# Side-chain substitutions in a minibinder against a glycerol operon regulatory protein

A protein surface that mixes exposed hydrophobic side chains with acids and hydroxyl groups poses a double problem: a binder has to cover the nonpolar parts while replacing the hydrogen bonds that buried polar groups would otherwise make with water. The site considered here, on the glycerol operon regulatory protein from Eggerthellaceae, is such a surface. All structures and binding outcomes described below are computed predictions, not measurements.

Target sequence: MEGQNVQALERAFDVLETLSETHGGIGLSTLAQKTGLSKSTAHRILKTMLERGYAEKTLDGSYKLGSHLFELMSNHIDSLELQVEAQPYMAALERALHLPAYLGVLDGPYVSIIGKEATHKADEDFTRVGKRYPAHCSSMGKCLLACLSAEELEEALCDFGFEAHTANTITRRRDFVTHLRQVRRRGWAMDHEESELNHRCVAAPIFDFSGKAIASIGVSGSNDDLPDGRIDEVAQYVVRAAQRTSKCMGYVE

Starting binder, 64 residues: SPRFRFLARQFRRWLRLTNDPDQKFLLFQIILYRIRELGELFHGDDRALDRAIRTARRIYREAQ

This is the structural model for those sequences.
């Protein structure tokens, strides 16, 4: 049982790898020969790949790698470059504000933290790289959701339960959408003790070259760290850090 | 177009990170995908799109 490979999947990888080695496209007969498959088996695998966008036909009827594969790699490259480009601005936020700074991405109904800068404090368990946080009560989730079109937002919210974490958590979809309009207009979001009492976060969106919001940069702290009178100043720092990071990612306003 | 110029600079940077011809070819396909994505978003500027594609091809050939 263990160690047994799925033969159809191995054949699909062989086809995919053969396509990747053939820069100009490859005919069915040659592909079948190189992979050791019958023409009918190779054709069935290619048909599935064509449907999913992992293969494409050229004008002369040959086969090549499909655009979906390059889309996946483009998104992956954005993630890698984002962490590098955001690092100095997270460090600048932490230095200027004396608050831990974070980098997060949407992952369904959650935000995943992919970067942290906290040189003034011991690492705390509240916000950690690799943890996921409900997007509806996080500043990072709210600022990213606010950048979606109405249709994209409707689809994203299908999986949201709007679980109450505190008395301040927004638990009704209509109220949440109204709140996101305010977030979109001002360009930043706040978690105002919505995820946990005595916890506040301010975050702003990072855009890439295509104009898509791909991540959020922000800071967090207690009520004492982020009192009401400090919020506007903190938001200005966070928005500027997000704008500078976006410029590095090719965003043009 | 500043977005197309950003992509050209990005592609040159990627190509300097590898000497493997198969990796260079895959990077070329990825940058062409990004160029075409921009062309779809800002349709109606087909000349700029064509220039960006030709520029990427030239960069790729020079890196061979």
């Amino acid at each position: 049982m263990e160690g047994q490979n799925v033969q159809a999947l191995e054949r699909a990888f062989d086809v995919l790898e053969t396509l990747s080695e053939t820069h100009g496209g490859i005919g069915l007969s040659t592909l079948a020969q190189k992979t050791g498959l019958s023409k009918s088996t190779a054709h069935r695998i290619l048909k599935t790949m064509l449907e999913r966008g992992y293969a494409e036909k050229t004008l002369d009827g040959s086969y090549k790698l499909g655009s979906h594969l390059f889309e996946l790699m483009s998104n992956h490259i954005d993630s890698l470059e984002l962490q590098v480009e955001a690092q100095p601005y997270m460090a600048a936020l932490e230095r200027a504000l004396h608050l831990p700074a974070y980098l997060g991405v949407l992952d369904g109904p959650y935000v995943s933290i992919i970067g942290k800068e906290a040189t003034h404090k011991a690492d705390e368990d509240f916000t950690r790289v690799g943890k996921r946080y409900p997007a509806h009560c996080s500043s990072m989730g709210k600022c990213l959701l606010a950048c979606l079109s109405a249709e994209e937002l409707e689809e994203a919210l299908c999986d949201f339960g709007f679980e109450a974490h505190t008395a301040n958590t927004i638990t009704r979809r209509r109220d949440f959408v109204t709140h996101l309009r305010q977030v979109r207009r001002r360009g930043w979001a706040m978690d105002h003790e919505e995820s946990e009492l005595n916890h506040r976060c301010v975050a702003a969106p990072i855009f890439d070259f295509s104009g898509k919001a791909i991540a959020s940069i922000g800071v967090s702290g207690s009520n004492d760290d982020l009192p009401d009178g400090r919020i506007d100043e903190v938001a200005q720092y966070v928005v500027r850090a997000a704008q500078r990071t976006s410029k590095c990612m090719g965003y043009v306003e | 177009s500043p977005r197309f110029r950003f992509l050209a600079r990005q592609f040159r940077r990627w190509l300097r990170l590898t000497n493997d011809p198969d990796q260079k070819f895959l990077l070329f396909q990825i940058i062409l995908y990004r160029i075409r994505e921009l062309g779809e978003l800002f349709h109606g500027d087909d000349r700029a799109l064509d220039r960006a594609i030709r520029t990427a091809r030239r960069i790729y050939r020079e890196a061979q």

In the starting model, binder helix 2 lies across target F70, M73, S74 and I77, reaching H23 at one end and F209 and S210 at the other. Helix 1 meets target E81, F209 and the segment around V252. Each trial modifies the baseline, meaning the best design so far, and is compared with it. All substitutions are in the binder.

## Trial 1: Y60I

Y60I replaces a helix 3 tyrosine that only grazes target H23. Predicted affinity for the target is greatly reduced, and the baseline stands. The variant cannot be placed reliably on the target. So marginal a contact does not explain the loss; the tyrosine may instead support the binder's own fold.

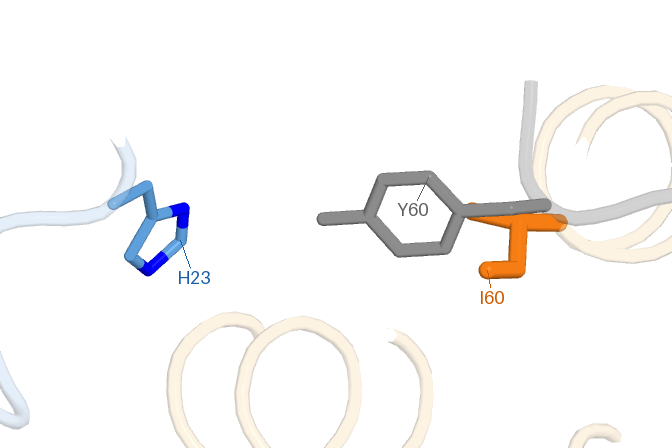
Y60I overlaid on the baseline pose near target H23, with the old side chain gray, the new one orange and target residues blue. Here and below, any dashes link polar atoms that lie close in one sampled model; the description keeps to bonds found in a majority of the models.

## Trial 2: I30R

Binder I30, in helix 2, sits against target F70, M73, S74 and I77. I30R gives a far worse predicted binder and is dropped. No dependable binding mode emerges, probably because a long, charged arginine is costly to bury in this largely nonpolar patch.

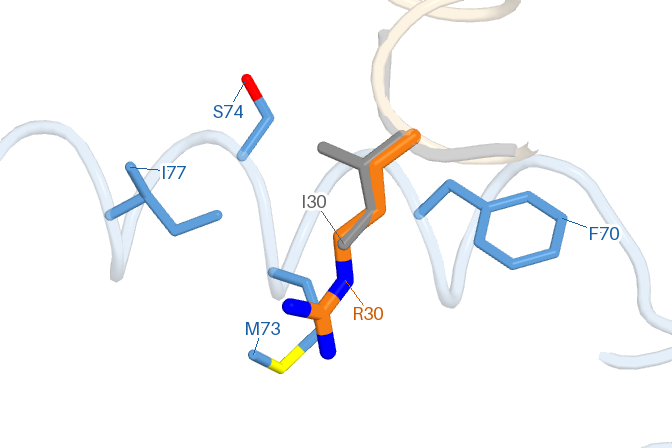
I30R overlaid on the baseline pose, with target F70, M73, S74 and I77.

## Trial 3: F25W

F25W enlarges a helix 2 aromatic ring that rests against target H23. There is reason to expect stronger binding, and the variant becomes the baseline. W25 keeps the H23 contact and also reaches target L65, suggesting that the broader indole covers surface that phenylalanine leaves open. Elsewhere, binder R34 gains packing against target S74, while binder R3 loses its hydrogen bond to the backbone of target F209.

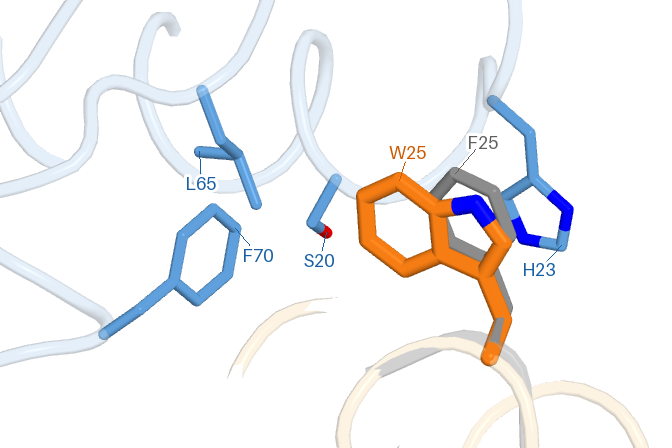
F25W beside target S20, H23, L65 and F70.

## Trial 4: R34A/E37Q/L38V

Binder R34 hydrogen-bonds to the side chain and backbone of target S74, forms a salt bridge with D78, and lies against S74 and F209. Further along helix 2, E37 skims target F209 and S210, and L38 contacts F209. Following R34A/E37Q/L38V, the target is predicted to be bound far less well than by the baseline, which is retained. The variant has no well-defined placement. Loss of the arginine's polar network is a plausible cause, although the three effects cannot be separated.

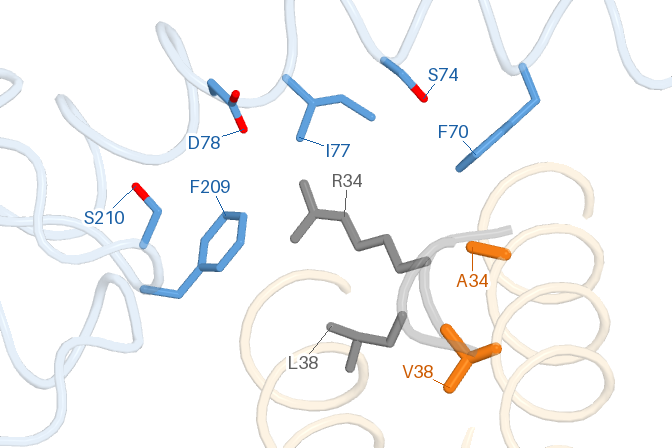
R34A and L38V with target F70, S74, I77, D78, F209 and S210.

## Trial 5: R3I

In helix 1, R3 leans on target V252 and donates a hydrogen bond to its backbone. The R3I variant is expected to associate less readily than the baseline and is not kept. Its position on the target is uncertain. Isoleucine has neither the reach of arginine nor a side-chain donor, and either could matter here.

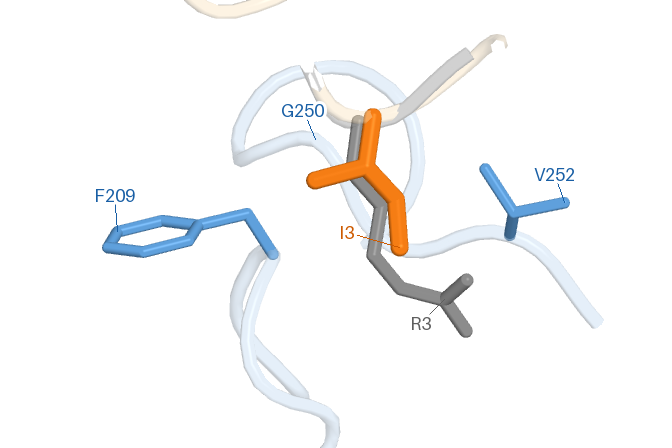
R3I near target F209, G250 and V252.

## Trial 6: W25S

W25S exchanges the indole that spans target H23 and L65 for a small hydroxyl-bearing side chain. In essence, the substitution pushes predicted binding downward, so W25 stays. No trustworthy complex is obtained. Together with the gain from F25W, this suggests that position 25 benefits from a large aromatic surface.

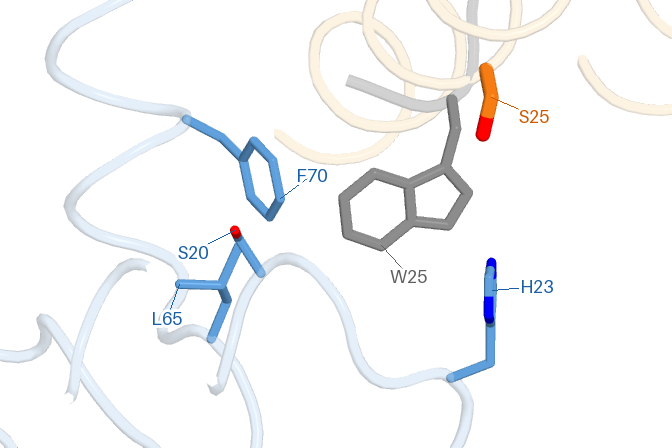
W25S beside target S20, H23, L65 and F70.

## Trial 7: L27Q

L27Q puts an amide in place of a helix 2 leucine that makes only glancing contact with target I77. Computed affinity is sharply reduced, and leucine is retained. The model does not settle on a bound arrangement. The interface contact offers little explanation, but L27 may help hold the binder's helices together, a role that a polar side chain would fill poorly.

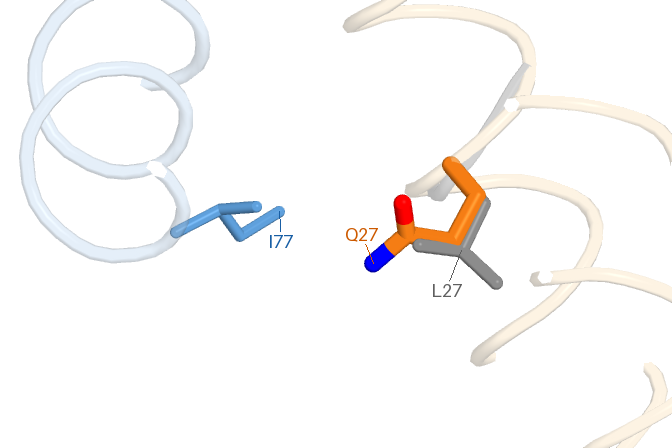
L27Q overlaid on the baseline pose near target I77.

## Trial 8: I30E

I30E introduces a carboxylate where isoleucine meets target F70, M73, S74 and I77. The result is a worse binder by prediction, and the baseline is unchanged. E30 still contacts F70, M73 and S74 and adds hydrogen bonds to the S74 side chain and backbone, but loses I77. Binder Y33 also trades its contact with target S74 for one with S67. The new hydrogen bonds probably do not repay the cost of stripping water from a charge among hydrophobic neighbors.

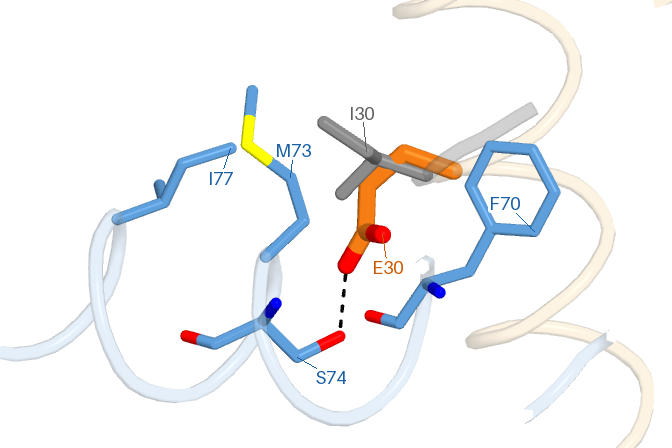
I30E among target F70, M73, S74 and I77.

## Trial 9: Y33W

Binder Y33 lies on target F70, E71 and S74, one helical turn beyond position 30. There is reason to expect that Y33W strengthens binding, and it joins F25W in the baseline. W33 touches the same three residues, while binder F6 loses contact with target F209. No new partner accounts for the gain; the larger ring may simply cover the same surface more fully.

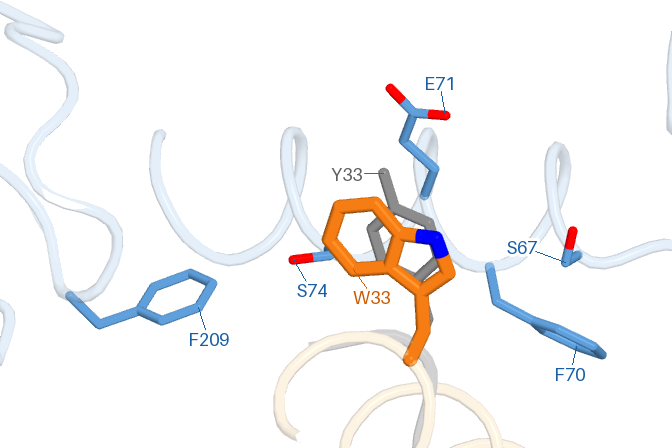
Y33W with target S67, F70, E71, S74 and F209.

## Trial 10: L41N

L41, at the end of binder helix 2, rests against S210 in a target loop. Following L41N, the target is expected to be bound less well than by the baseline, so L41 remains. N41 only brushes S210, and binder P2 loses contact with target V252. Nonpolar bulk appears more useful here than an amide, even opposite a serine.

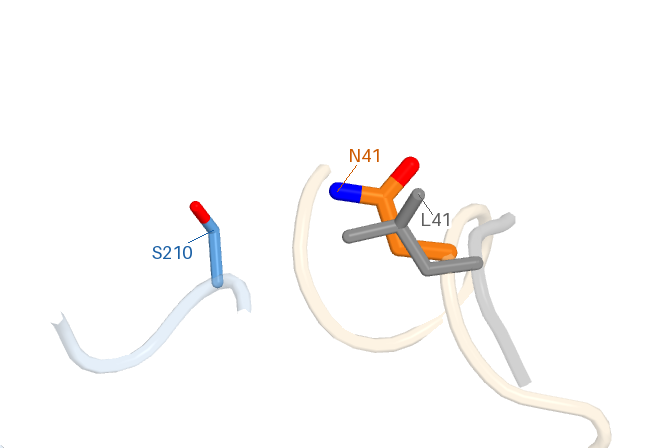
L41N beside target S210.

## Trial 11: I30V

I30V removes one carbon from the side chain facing target F70, M73, S74 and I77. The variant is predicted to associate more readily than the baseline and replaces it. V30 retains F70, M73 and S74 but no longer reaches I77, so the contacts alone do not explain the gain. A smaller side chain may let the helix seat more comfortably, without the charge that arginine or glutamate brings.

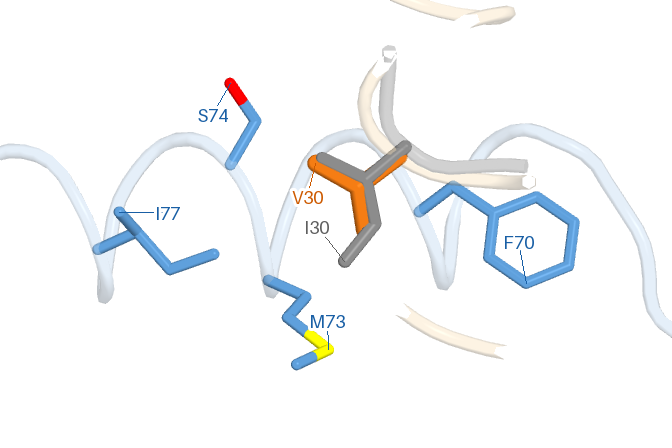
I30V among target F70, M73, S74 and I77.

## Trial 12: D20S/V30I/W33Y

This trial changes binder D20, a loop residue with no persistent target contact, and restores the starting residues at positions 30 and 33. In the baseline, V30 touches target F70, M73 and S74, and W33 touches target F70, E71 and S74. Overall, D20S/V30I/W33Y pushes modelled binding steeply downward and is discarded.

Binder S20 makes no lasting contact, I30 regains target I77 but loses F70, and Y33 keeps the partners of W33. Binder R3 and F6 recover their contacts with target F209. Reversing two favorable substitutions probably contributes to the loss, but the share due to D20S is unknown.

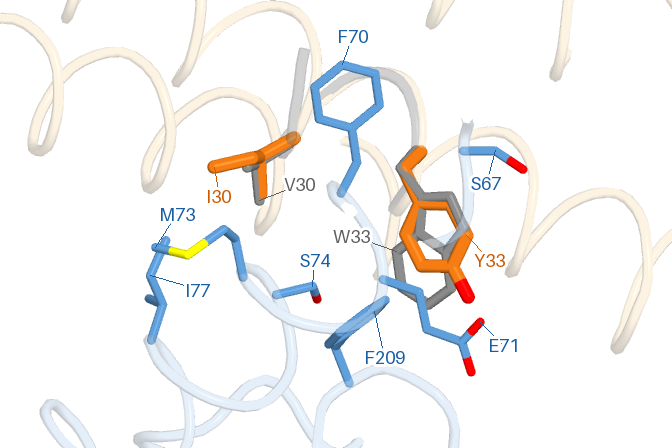
W33Y and V30I with target S67, F70, E71, M73, S74, I77 and F209.

## Trial 13: R3K/L7A/R34M

Binder R3 and L7 contact target V252 and F209, respectively, while binder R34 engages target S74, D78 and F209. After R3K/L7A/R34M, predicted affinity is greatly reduced, and the baseline holds. The variant's contacts cannot be assigned reliably. Methionine, like alanine in trial 4, cannot reproduce the arginine's hydrogen bonds and salt bridge. That shared loss points to R34, although neither trial isolates it.

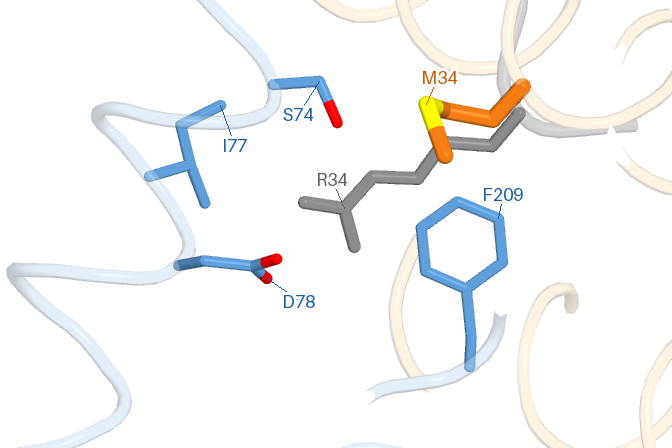
R34M overlaid on the baseline pose, with target S74, I77, D78 and F209.

## Trial 14: P2E/D22H/E37K

Binder P2, at the start of helix 1, contacts target V252. In helix 2, D22 now only grazes target H23, and E37 has no consistent target partner. P2E/D22H/E37K yields a better predicted binder, and all three substitutions enter the baseline.

E2 keeps the V252 contact, H22 lies against target S20 and hydrogen-bonds to it, and K37 reaches target F209. Helix 2 thus gains contacts toward both ends, with the lysine plausibly laying its methylene groups along the aromatic ring. These additions may explain the gain, but no single substitution can be credited.

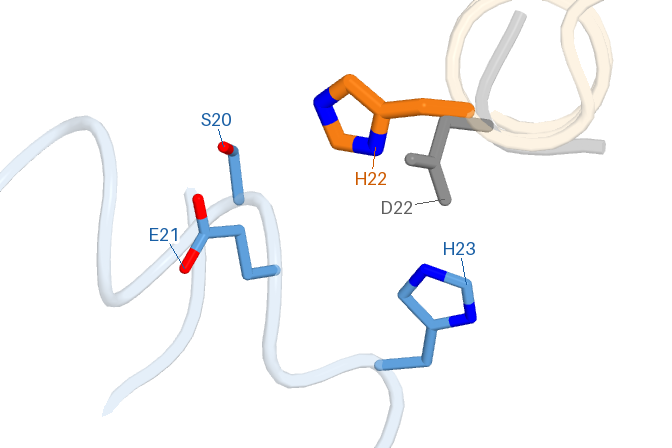
D22H near target S20, E21 and H23.

## Trial 15: R5E

R5E reverses the charge of a helix 1 residue that makes no sustained contact with the target. Binding is expected to be neither appreciably stronger nor weaker, and the baseline keeps R5. E5 likewise finds no steady partner, consistent with a position outside the interface that tolerates either charge.

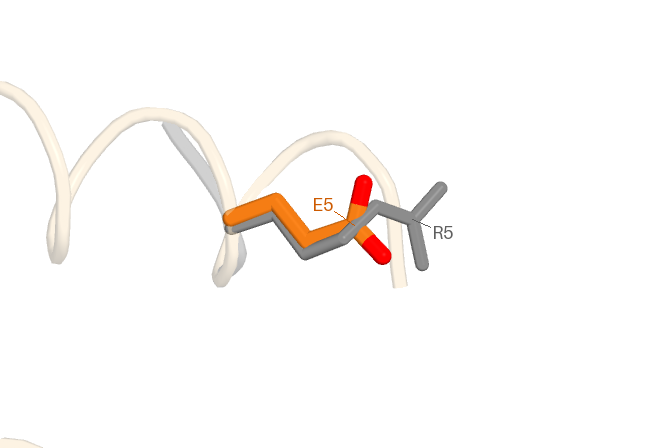
R5E, with no target residue close enough to be drawn.

## Trial 16: L26K/L41F/F42H

Binder L26, in helix 2, sits against target M73. Binder L41 contacts target S210, which the adjacent binder loop residue F42 touches only lightly. Following L26K/L41F/F42H, the target is predicted to be bound much less well than by the baseline, and none of the three is kept. No convincing bound orientation is found. A charge beside M73 is a likely liability, though the other two substitutions could also disturb the interface or the fold.

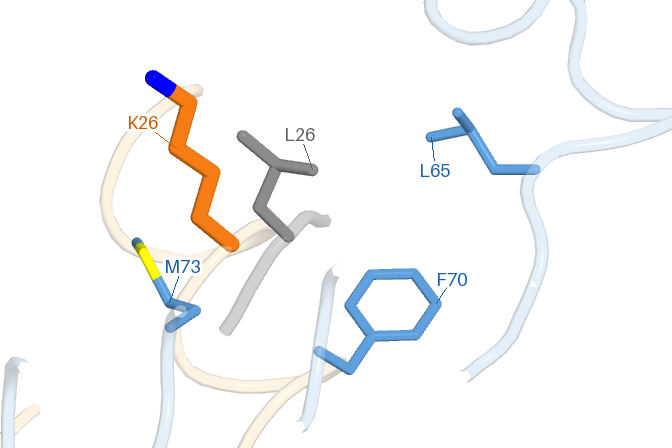
L26K with target L65, F70 and M73.

## Trial 17: R13V

R13, in binder helix 1, forms a salt bridge with target E81. The R13V variant is computed to associate far less readily than the baseline, so arginine stays. The geometry of the complex is left unresolved. Short, uncharged valine cannot pair with E81 and is also less favorable in a helix, so both the contact and its support may suffer.

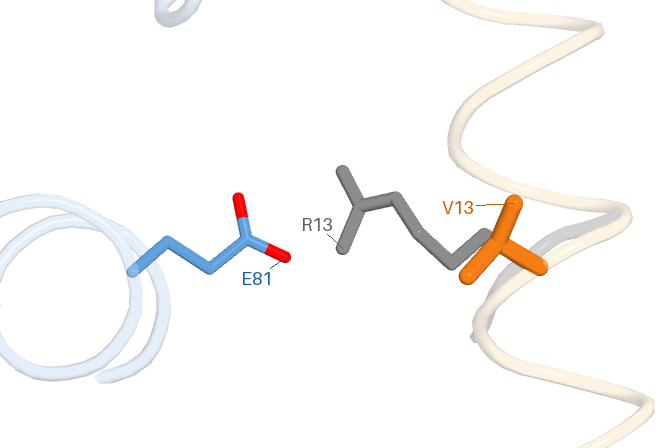
R13V overlaid on the baseline pose near target E81.

## Trial 18: L26V

L26V shortens the side chain that meets target M73 while keeping it nonpolar. Put simply, the substitution moves predicted binding downward and is not adopted. V26 loses M73 and only skims target F70. Binder W25 gains contact with F70 as binder W33 loses it. Hydrophobicity alone seems insufficient at position 26, where the length of leucine is probably needed to reach M73.

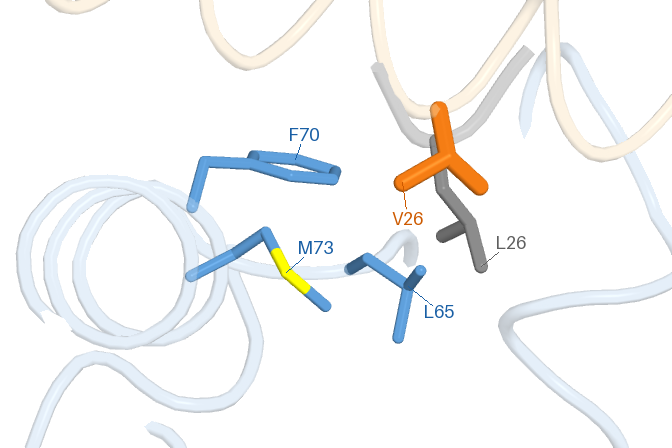
L26V with target L65, F70 and M73.

## Final design and preferences of the site

The best design is that of trial 14, which carries P2E/D22H/F25W/I30V/Y33W/E37K. It is predicted to bind far better than the starting design, and its interface is modelled with confidence.

Final sequence: SERFRFLARQFRRWLRLTNDPHQKWLLFQVILWRIRKLGELFHGDDRALDRAIRTARRIYREAQ

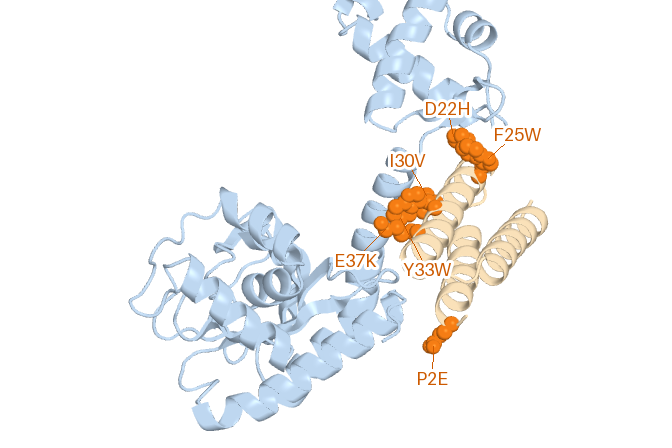
The final complex, with the target pale blue, the binder pale orange and side chains that differ from the start shown as orange spheres.

The predictions favor a helix 2 face whose hydrophobic side chains are sized to their positions. Compact valine suits position 30, against target F70, M73 and S74, whereas position 26 prefers the longer leucine. Tryptophan is favored on either side, at position 25 over target H23 and L65 and at position 33 over target S67, F70, E71 and S74. Binder L7 and L38 cover target F209, and leucine is preferred to asparagine at position 41.

Around this face, the models favor arginines opposite the target's acids: binder R13 with E81 and, on less direct evidence, binder R34 with D78 and the neighboring S74. Binder Q10 and W14 also hydrogen-bond to E81 but are untested. Arginine is preferred to isoleucine at position 3, and E2, H22 and K37 are supported only as a set.

The predictions disfavor charge at position 30, smaller side chains at positions 25 and 26, and removal of the salt-bridging arginines. They also argue for caution at binder L27 and Y60, where the substitutions tried are very costly despite minimal contact with the target.